Q: The target is a DUF6233 domain-containing protein from Streptomyces, or possibly one domain of it: MLEIHAQEQARRERARAEMAFKIQPQRSSSTALLHRGGCSTYPDQVGLISREGAMVALAEPGIEPCEVCRPQTGLLG

The starting binder is a nanobody: QLQLVESGGGLVQAGGSMRLSCAASRNTAIDIMGWHRQAPGKQRELVAKIPGVRTDYADSVKGRFTISRDNTKNTVYLQMNSLKVEDTAVYYCAAIDLKRSAEYWGQGTQVTVSS

Computed backbone of the complex, before any changes:
């Protein structure tokens, strides 16, 4: 059934999106930046954070979204 | 490496109370800890979180649930009062280590509220 294949692809895409965030600590500041996993301004290989975790992190006053990759645009829908 | 061990779930009658606990396996500084829940057929939702500065709750549990944290034991608690059938879900503990860019989840504990 085409519906089953489409549901499987949609689940895969959602899972990838949920695994696509990372946090950059800042050494001279108590704040940190949230990035999409593929952000060019922070290419470091660090732990990936789910969409749910990214939403929780952005609610913290010490977490700011990266202005280049703008991860918040994928979270507020 | 870091493991979250949940305890305290089970069966309770509506109107009752229950306390969940979540202990981290190391005393690593964890910036954010909290509870999420997932009811059958629904997406997982944040219930409560606690940073050192600000505690937040889902609107549906405000006034009934209380999150607290014992930093000396790396443990977070969820006190659930005035439980409703709608609170039935698997409850997951989660933690975020901002310095390591790491997210941890517990295995989940079932809370079932019977009428």

Where do they meet?

A: The site centres on a target helix carrying E52, G53, V56 and A57. The loop from V46 to S50 leads into it, E60 and P61 follow it, and nearby strands contribute I23 and I63. Numbering is sequential along each chain, with no antibody scheme. The structures and binding effects described here may be plausible, but all are computed rather than measured. Each mutant is compared with the template, meaning the best design so far.

Q: In the binder's CDR2, K49 lies against target V56 and forms a salt bridge with E60. Could K49->Q cost the binder some of its predicted grip?

A: Yes, the modelled grip loosens greatly, and the mutant cannot be placed reliably on the target. Glutamine can form hydrogen bonds but is shorter and neutral, so the missing salt bridge is the likely cause.

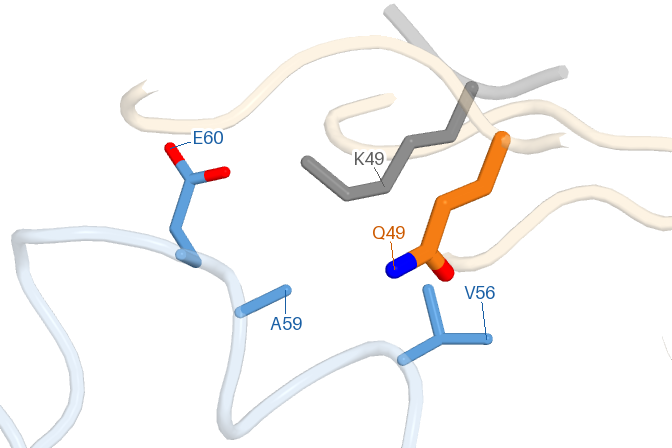
K49->Q near target V56, A59 and E60, with the old side chain gray, the new one orange and target residues blue. In every panel, a dashed line is a polar contact in that particular model; the discussion ignores those that don't recur across predictions.

Q: In CDR3, E103 touches target I49 and hydrogen-bonds to S50 and the backbone of S50 and G53. Would E103->L make a stronger or weaker candidate?

A: Much weaker, the prediction suggests, with no dependable binding arrangement. Leucine might suit the greasy I49, but its side chain cannot supply those hydrogen bonds.

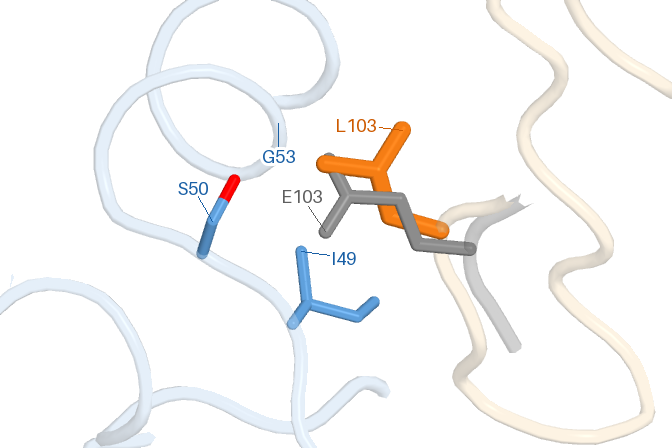
E103->L beside target I49, S50 and G53.

Q: I96, also in CDR3, rests on target G53 and V56. What is the net effect of I96->P?

A: A large net loss in predicted binding, with the binder's position left uncertain. Proline probably covers less of the helix, and its ring may distort the base of CDR3.

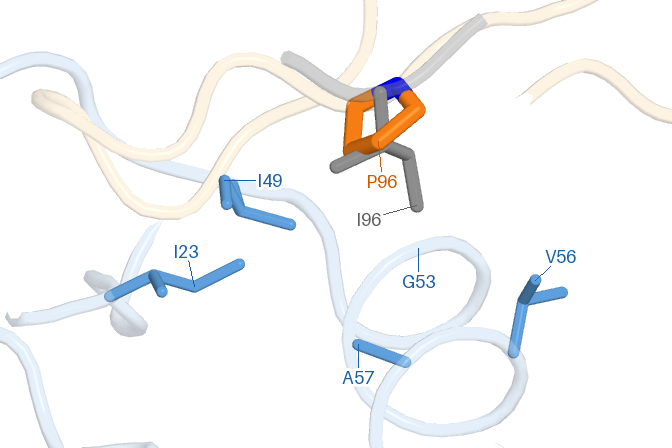
I96->P with target I49, G53, V56 and A57.

Q: S101 in CDR3 hydrogen-bonds to the backbone of target I23 and G47, touches I23 and V46, and pairs its own backbone with G47. How does predicted affinity change with S101->E?

A: It falls sharply, and no trustworthy complex emerges. Glutamate is probably too long for a spot so close to the target's backbone, and it cannot donate a hydrogen bond as serine's hydroxyl does.

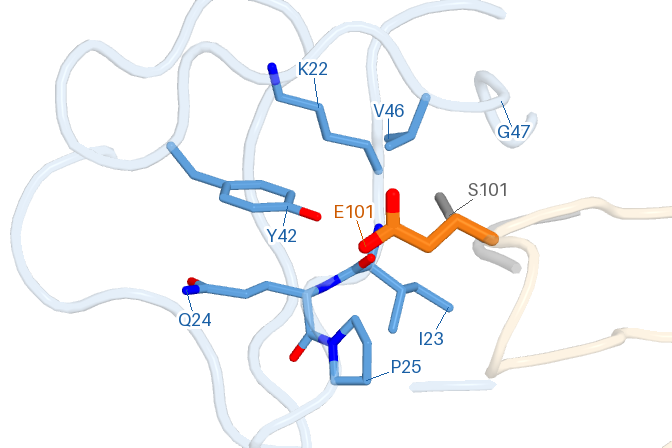
S101->E near target K22, I23, V46 and G47.

Q: Imagine the template with only S101->F, exchanging that same hydroxyl for a ring. How would its affinity compare?

A: Far lower affinity is expected, and the ring's contacts cannot be assigned with confidence. Despite the hydrophobic target residues nearby, there seems to be little room for it.

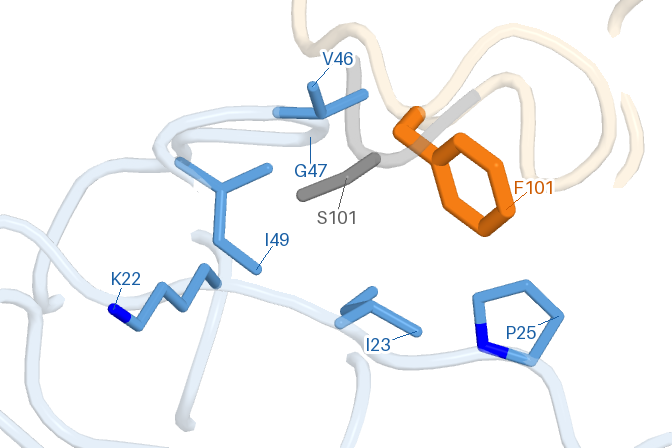
S101->F near target I23, P25, V46 and G47.

Q: Could E103->A, trimming the binder side chain that meets target I49, S50 and G53, cost some grip?

A: Yes, the predicted grip slackens severely, with no clear docking position. Alanine is unlikely to clash, which points to the loss of glutamate's own interactions.

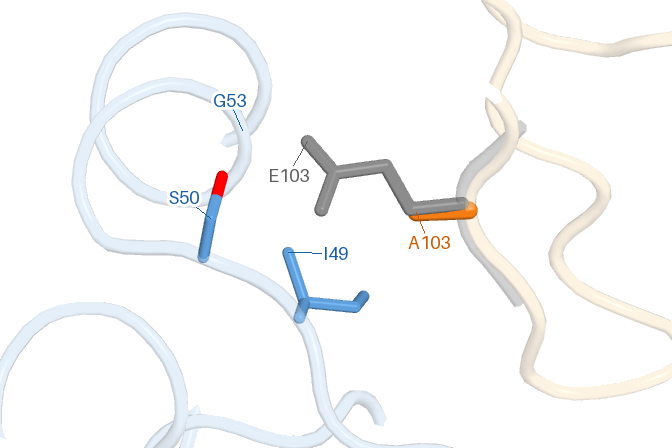
E103->A beside target I49, S50 and G53.

Q: E103->Q keeps the shape of the side chain bonded to target S50 and G53. Is that a stronger or weaker candidate?

A: Far weaker in the prediction, and its placement is doubtful. The target helix begins around here, and exposed backbone NH groups at the start of a helix often favor a negative charge. A neutral amide may be a poor substitute.

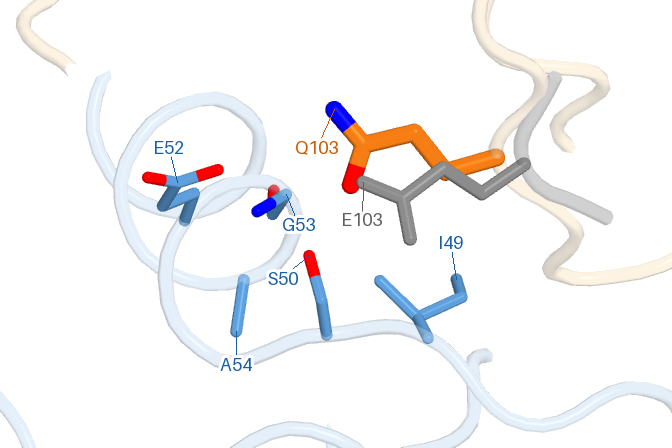
E103->Q with target I49, S50, E52 and G53.

Q: Back at the binder's I96, over target G53 and V56, what is the net effect of I96->L?

A: A net gain in predicted binding, so this mutant becomes the template. Leucine keeps target V56 and reaches I49 and A57, while the G53 contact drops away. Branching farther from the backbone may fit this hydrophobic patch better in the present design.

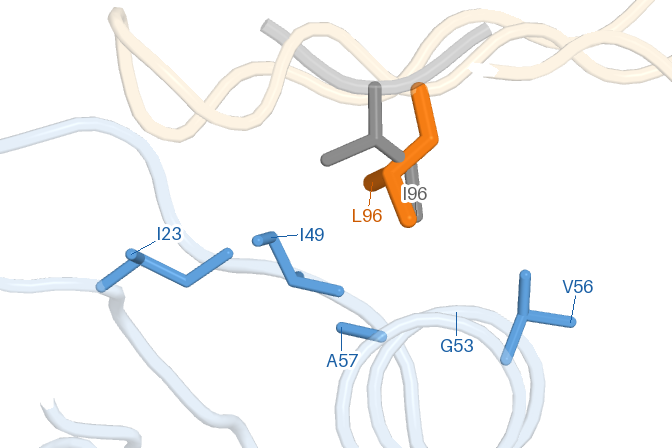
I96->L among target I49, G53, V56 and A57.

Q: In this template, S101 still bonds to the backbone of target I23 and G47 and touches I23 and V46. Describe the change in predicted affinity with S101->T.

A: It drops steeply, and the complex is poorly defined. Threonine retains a hydroxyl, so its extra methyl group probably crowds the site or turns that hydroxyl away from its partners.

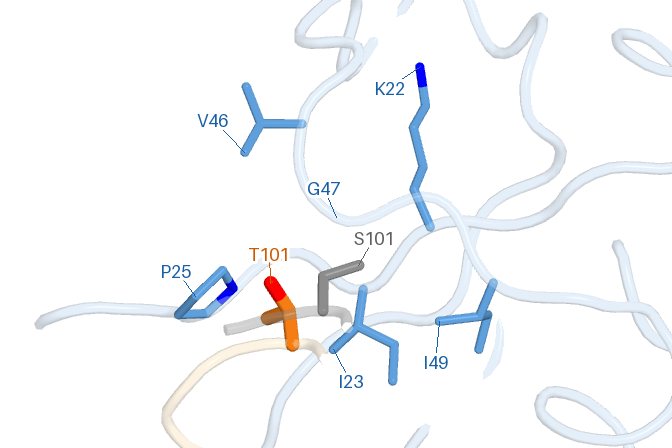
S101->T near target I23, V46 and G47.

Q: Suppose the only difference is S101->W, at that same contact with target I23, V46 and G47. How does affinity compare?

A: Computed affinity is far below the template's, with no convincing fit. Tryptophan's bulk likely keeps CDR3 from approaching the target's backbone.

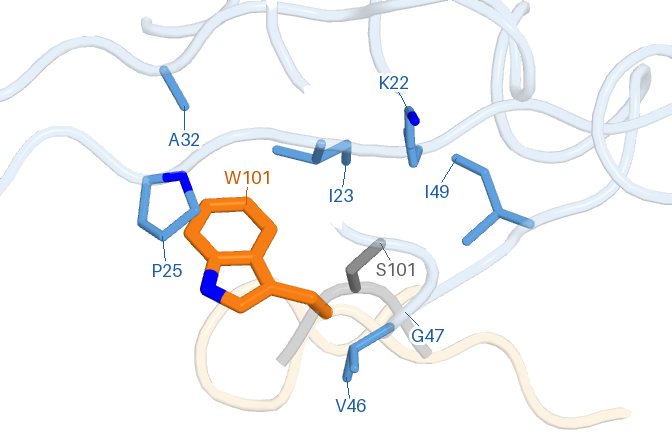
S101->W near target I23, P25, V46 and G47.

Q: V53 in the binder's CDR2 has no consistent contact with the target. Could V53->I cost any grip?

A: No, the predicted grip stays about as before, and the template keeps valine. Isoleucine only grazes target P61, apparently too lightly to matter.

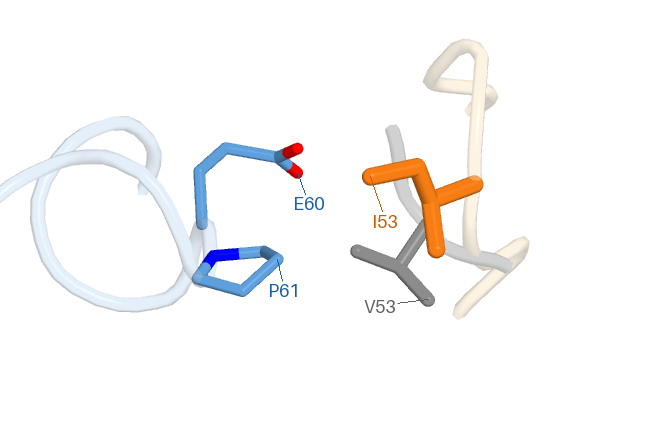
V53->I beside target E60 and P61.

Q: R100 in CDR3 just brushes target G47. Would the charge reversal R100->E give a stronger or weaker candidate?

A: Stronger, by prediction, and it joins L96 in the template. E100 also just brushes G47. Elsewhere, binder R44, L98 and S101 gain packing against target E52, E60 and G47 respectively, while binder K49 loses touch with V56 and S101 with V46. The residue's own contacts do not explain the gain, though altered overall charge or a shift in the loop might.

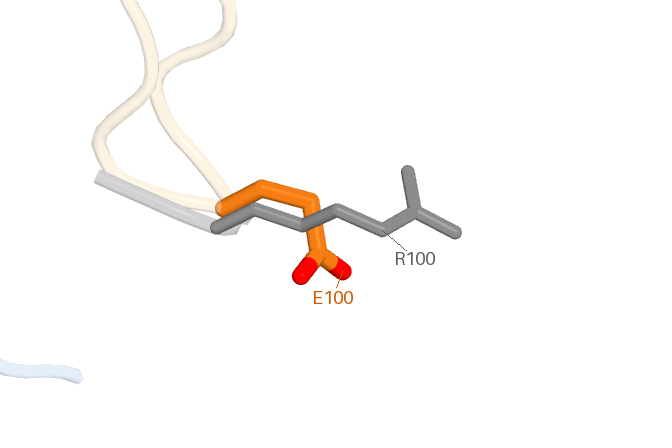
R100->E, with no target residue close enough to be drawn.

Q: P51 in CDR2 makes only glancing contact with target E60. What is the net effect of P51->F?

A: A net gain in modelled binding, and the replacement is carried forward. F51 lies against target S30 and E60. Binder R54 gains a salt bridge to E60 and contact with P61, and binder H36 gains a hydrogen bond to E52. In exchange, binder I32 leaves target V56 and E60, and L98 leaves target A57. The ring plausibly fills a gap and settles the binder a little differently.

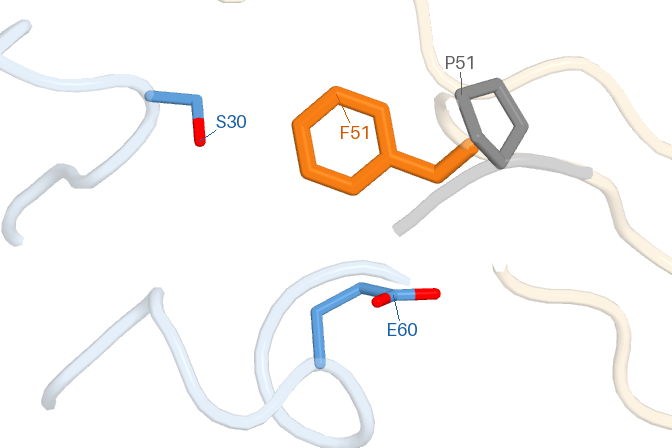
P51->F beside target S30 and E60.

Q: The template's S101 remains against target I23 and V46, bonded to the backbone of I23 and G47. What happens to predicted affinity with S101->D?

A: It falls a long way, leaving no reliable picture of the contacts. Even aspartate is larger than serine, and it presumably brings a charge where a hydrogen-bond donor fits better.

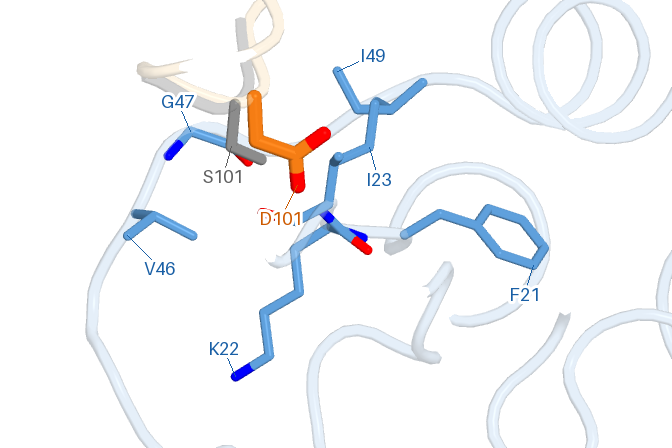
S101->D near target K22, I23, V46 and G47.

Q: Binder E103 now touches target I49 and bonds to the side chain and backbone of S50. Imagine E103->Q on this template. How would affinity compare?

A: It is predicted to be much lower, again without a credible placement. The improvements elsewhere do not seem to make the carboxylate dispensable.

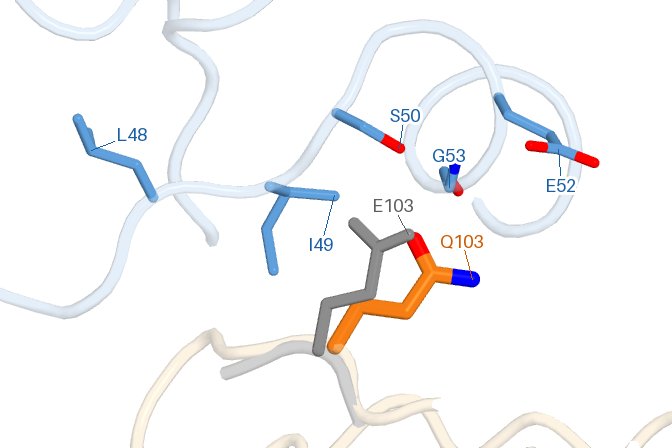
E103->Q with target L48, I49, S50, E52 and G53.

Q: Binder K49 retains its salt bridge to target E60. Could K49->L cost some grip?

A: Yes, the computed grip weakens greatly. The binder sits differently, with L49 against target Q72, T73 and L76, away from the original site. As with glutamine, losing the positive charge probably removes an anchor at E60.

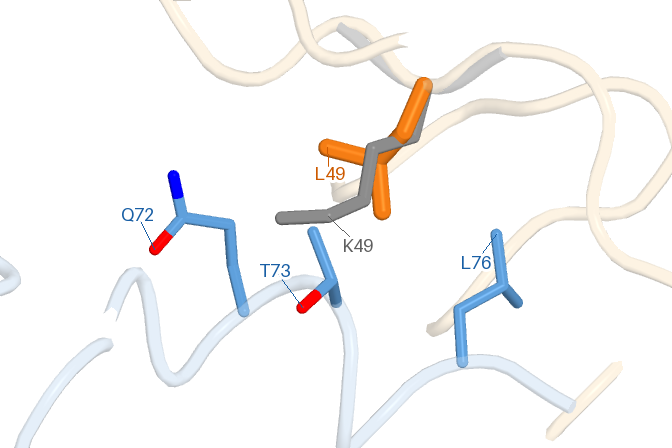
K49->L with target Q72, T73 and L76.

Q: Binder L96 currently covers target I49, G53, V56 and A57. Would the reversal L96->I be a stronger or weaker candidate?

A: Neither; predicted binding is about equivalent, and the template keeps leucine. Isoleucine touches only target G53 and V56, but binder I32 picks up A57. That may compensate, and it suggests that leucine's earlier advantage depends on its surroundings.

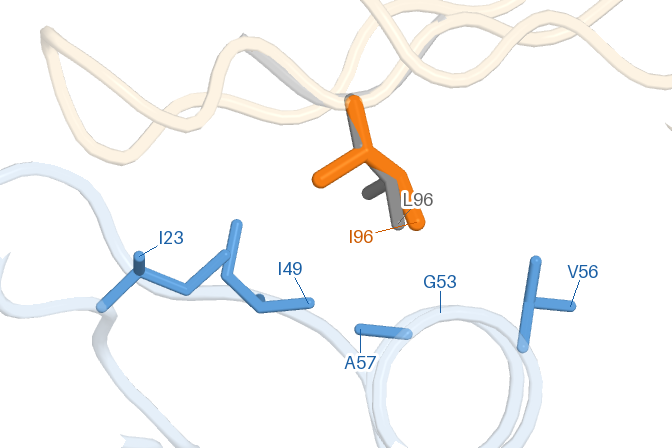
L96->I among target I49, G53, V56 and A57.

Q: Which design comes out best overall?

A: The one carrying P51->F, I96->L and R100->E. It is predicted to bind far better than the start, though confidence in its modelled interface is only moderate. Its sequence is: QLQLVESGGGLVQAGGSMRLSCAASRNTAIDIMGWHRQAPGKQRELVAKIFGVRTDYADSVKGRFTISRDNTKNTVYLQMNSLKVEDTAVYYCAALDLKESAEYWGQGTQVTVSS

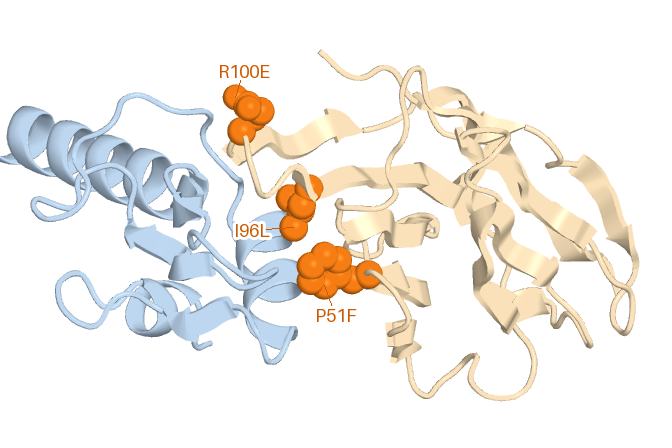
The whole final complex, with the target pale blue, the binder pale orange and side chains that differ from the start as orange spheres.

Q: What does this target want from a binder?

A: The predictions favor keeping three polar anchors on the binder: a positive K49 for target E60, a small S101 hydroxyl for the backbone of target I23 and G47, and an E103 carboxylate for target S50.

Around these, they favor leucine at binder position 96 against the target helix, with isoleucine comparable in the final setting. They also prefer phenylalanine to proline at 51, beside target S30 and E60, and glutamate to arginine at 100, for unclear reasons. In the final model, binder H36, R44 and W105 meet target E52, L46 meets V56, R54 meets E60 and P61, and L98 meets I23 and I63, although no mutant tests these binder positions.

The predictions argue against proline at 96, against neutralizing K49 or E103, and against enlarging S101, even by a single methyl group.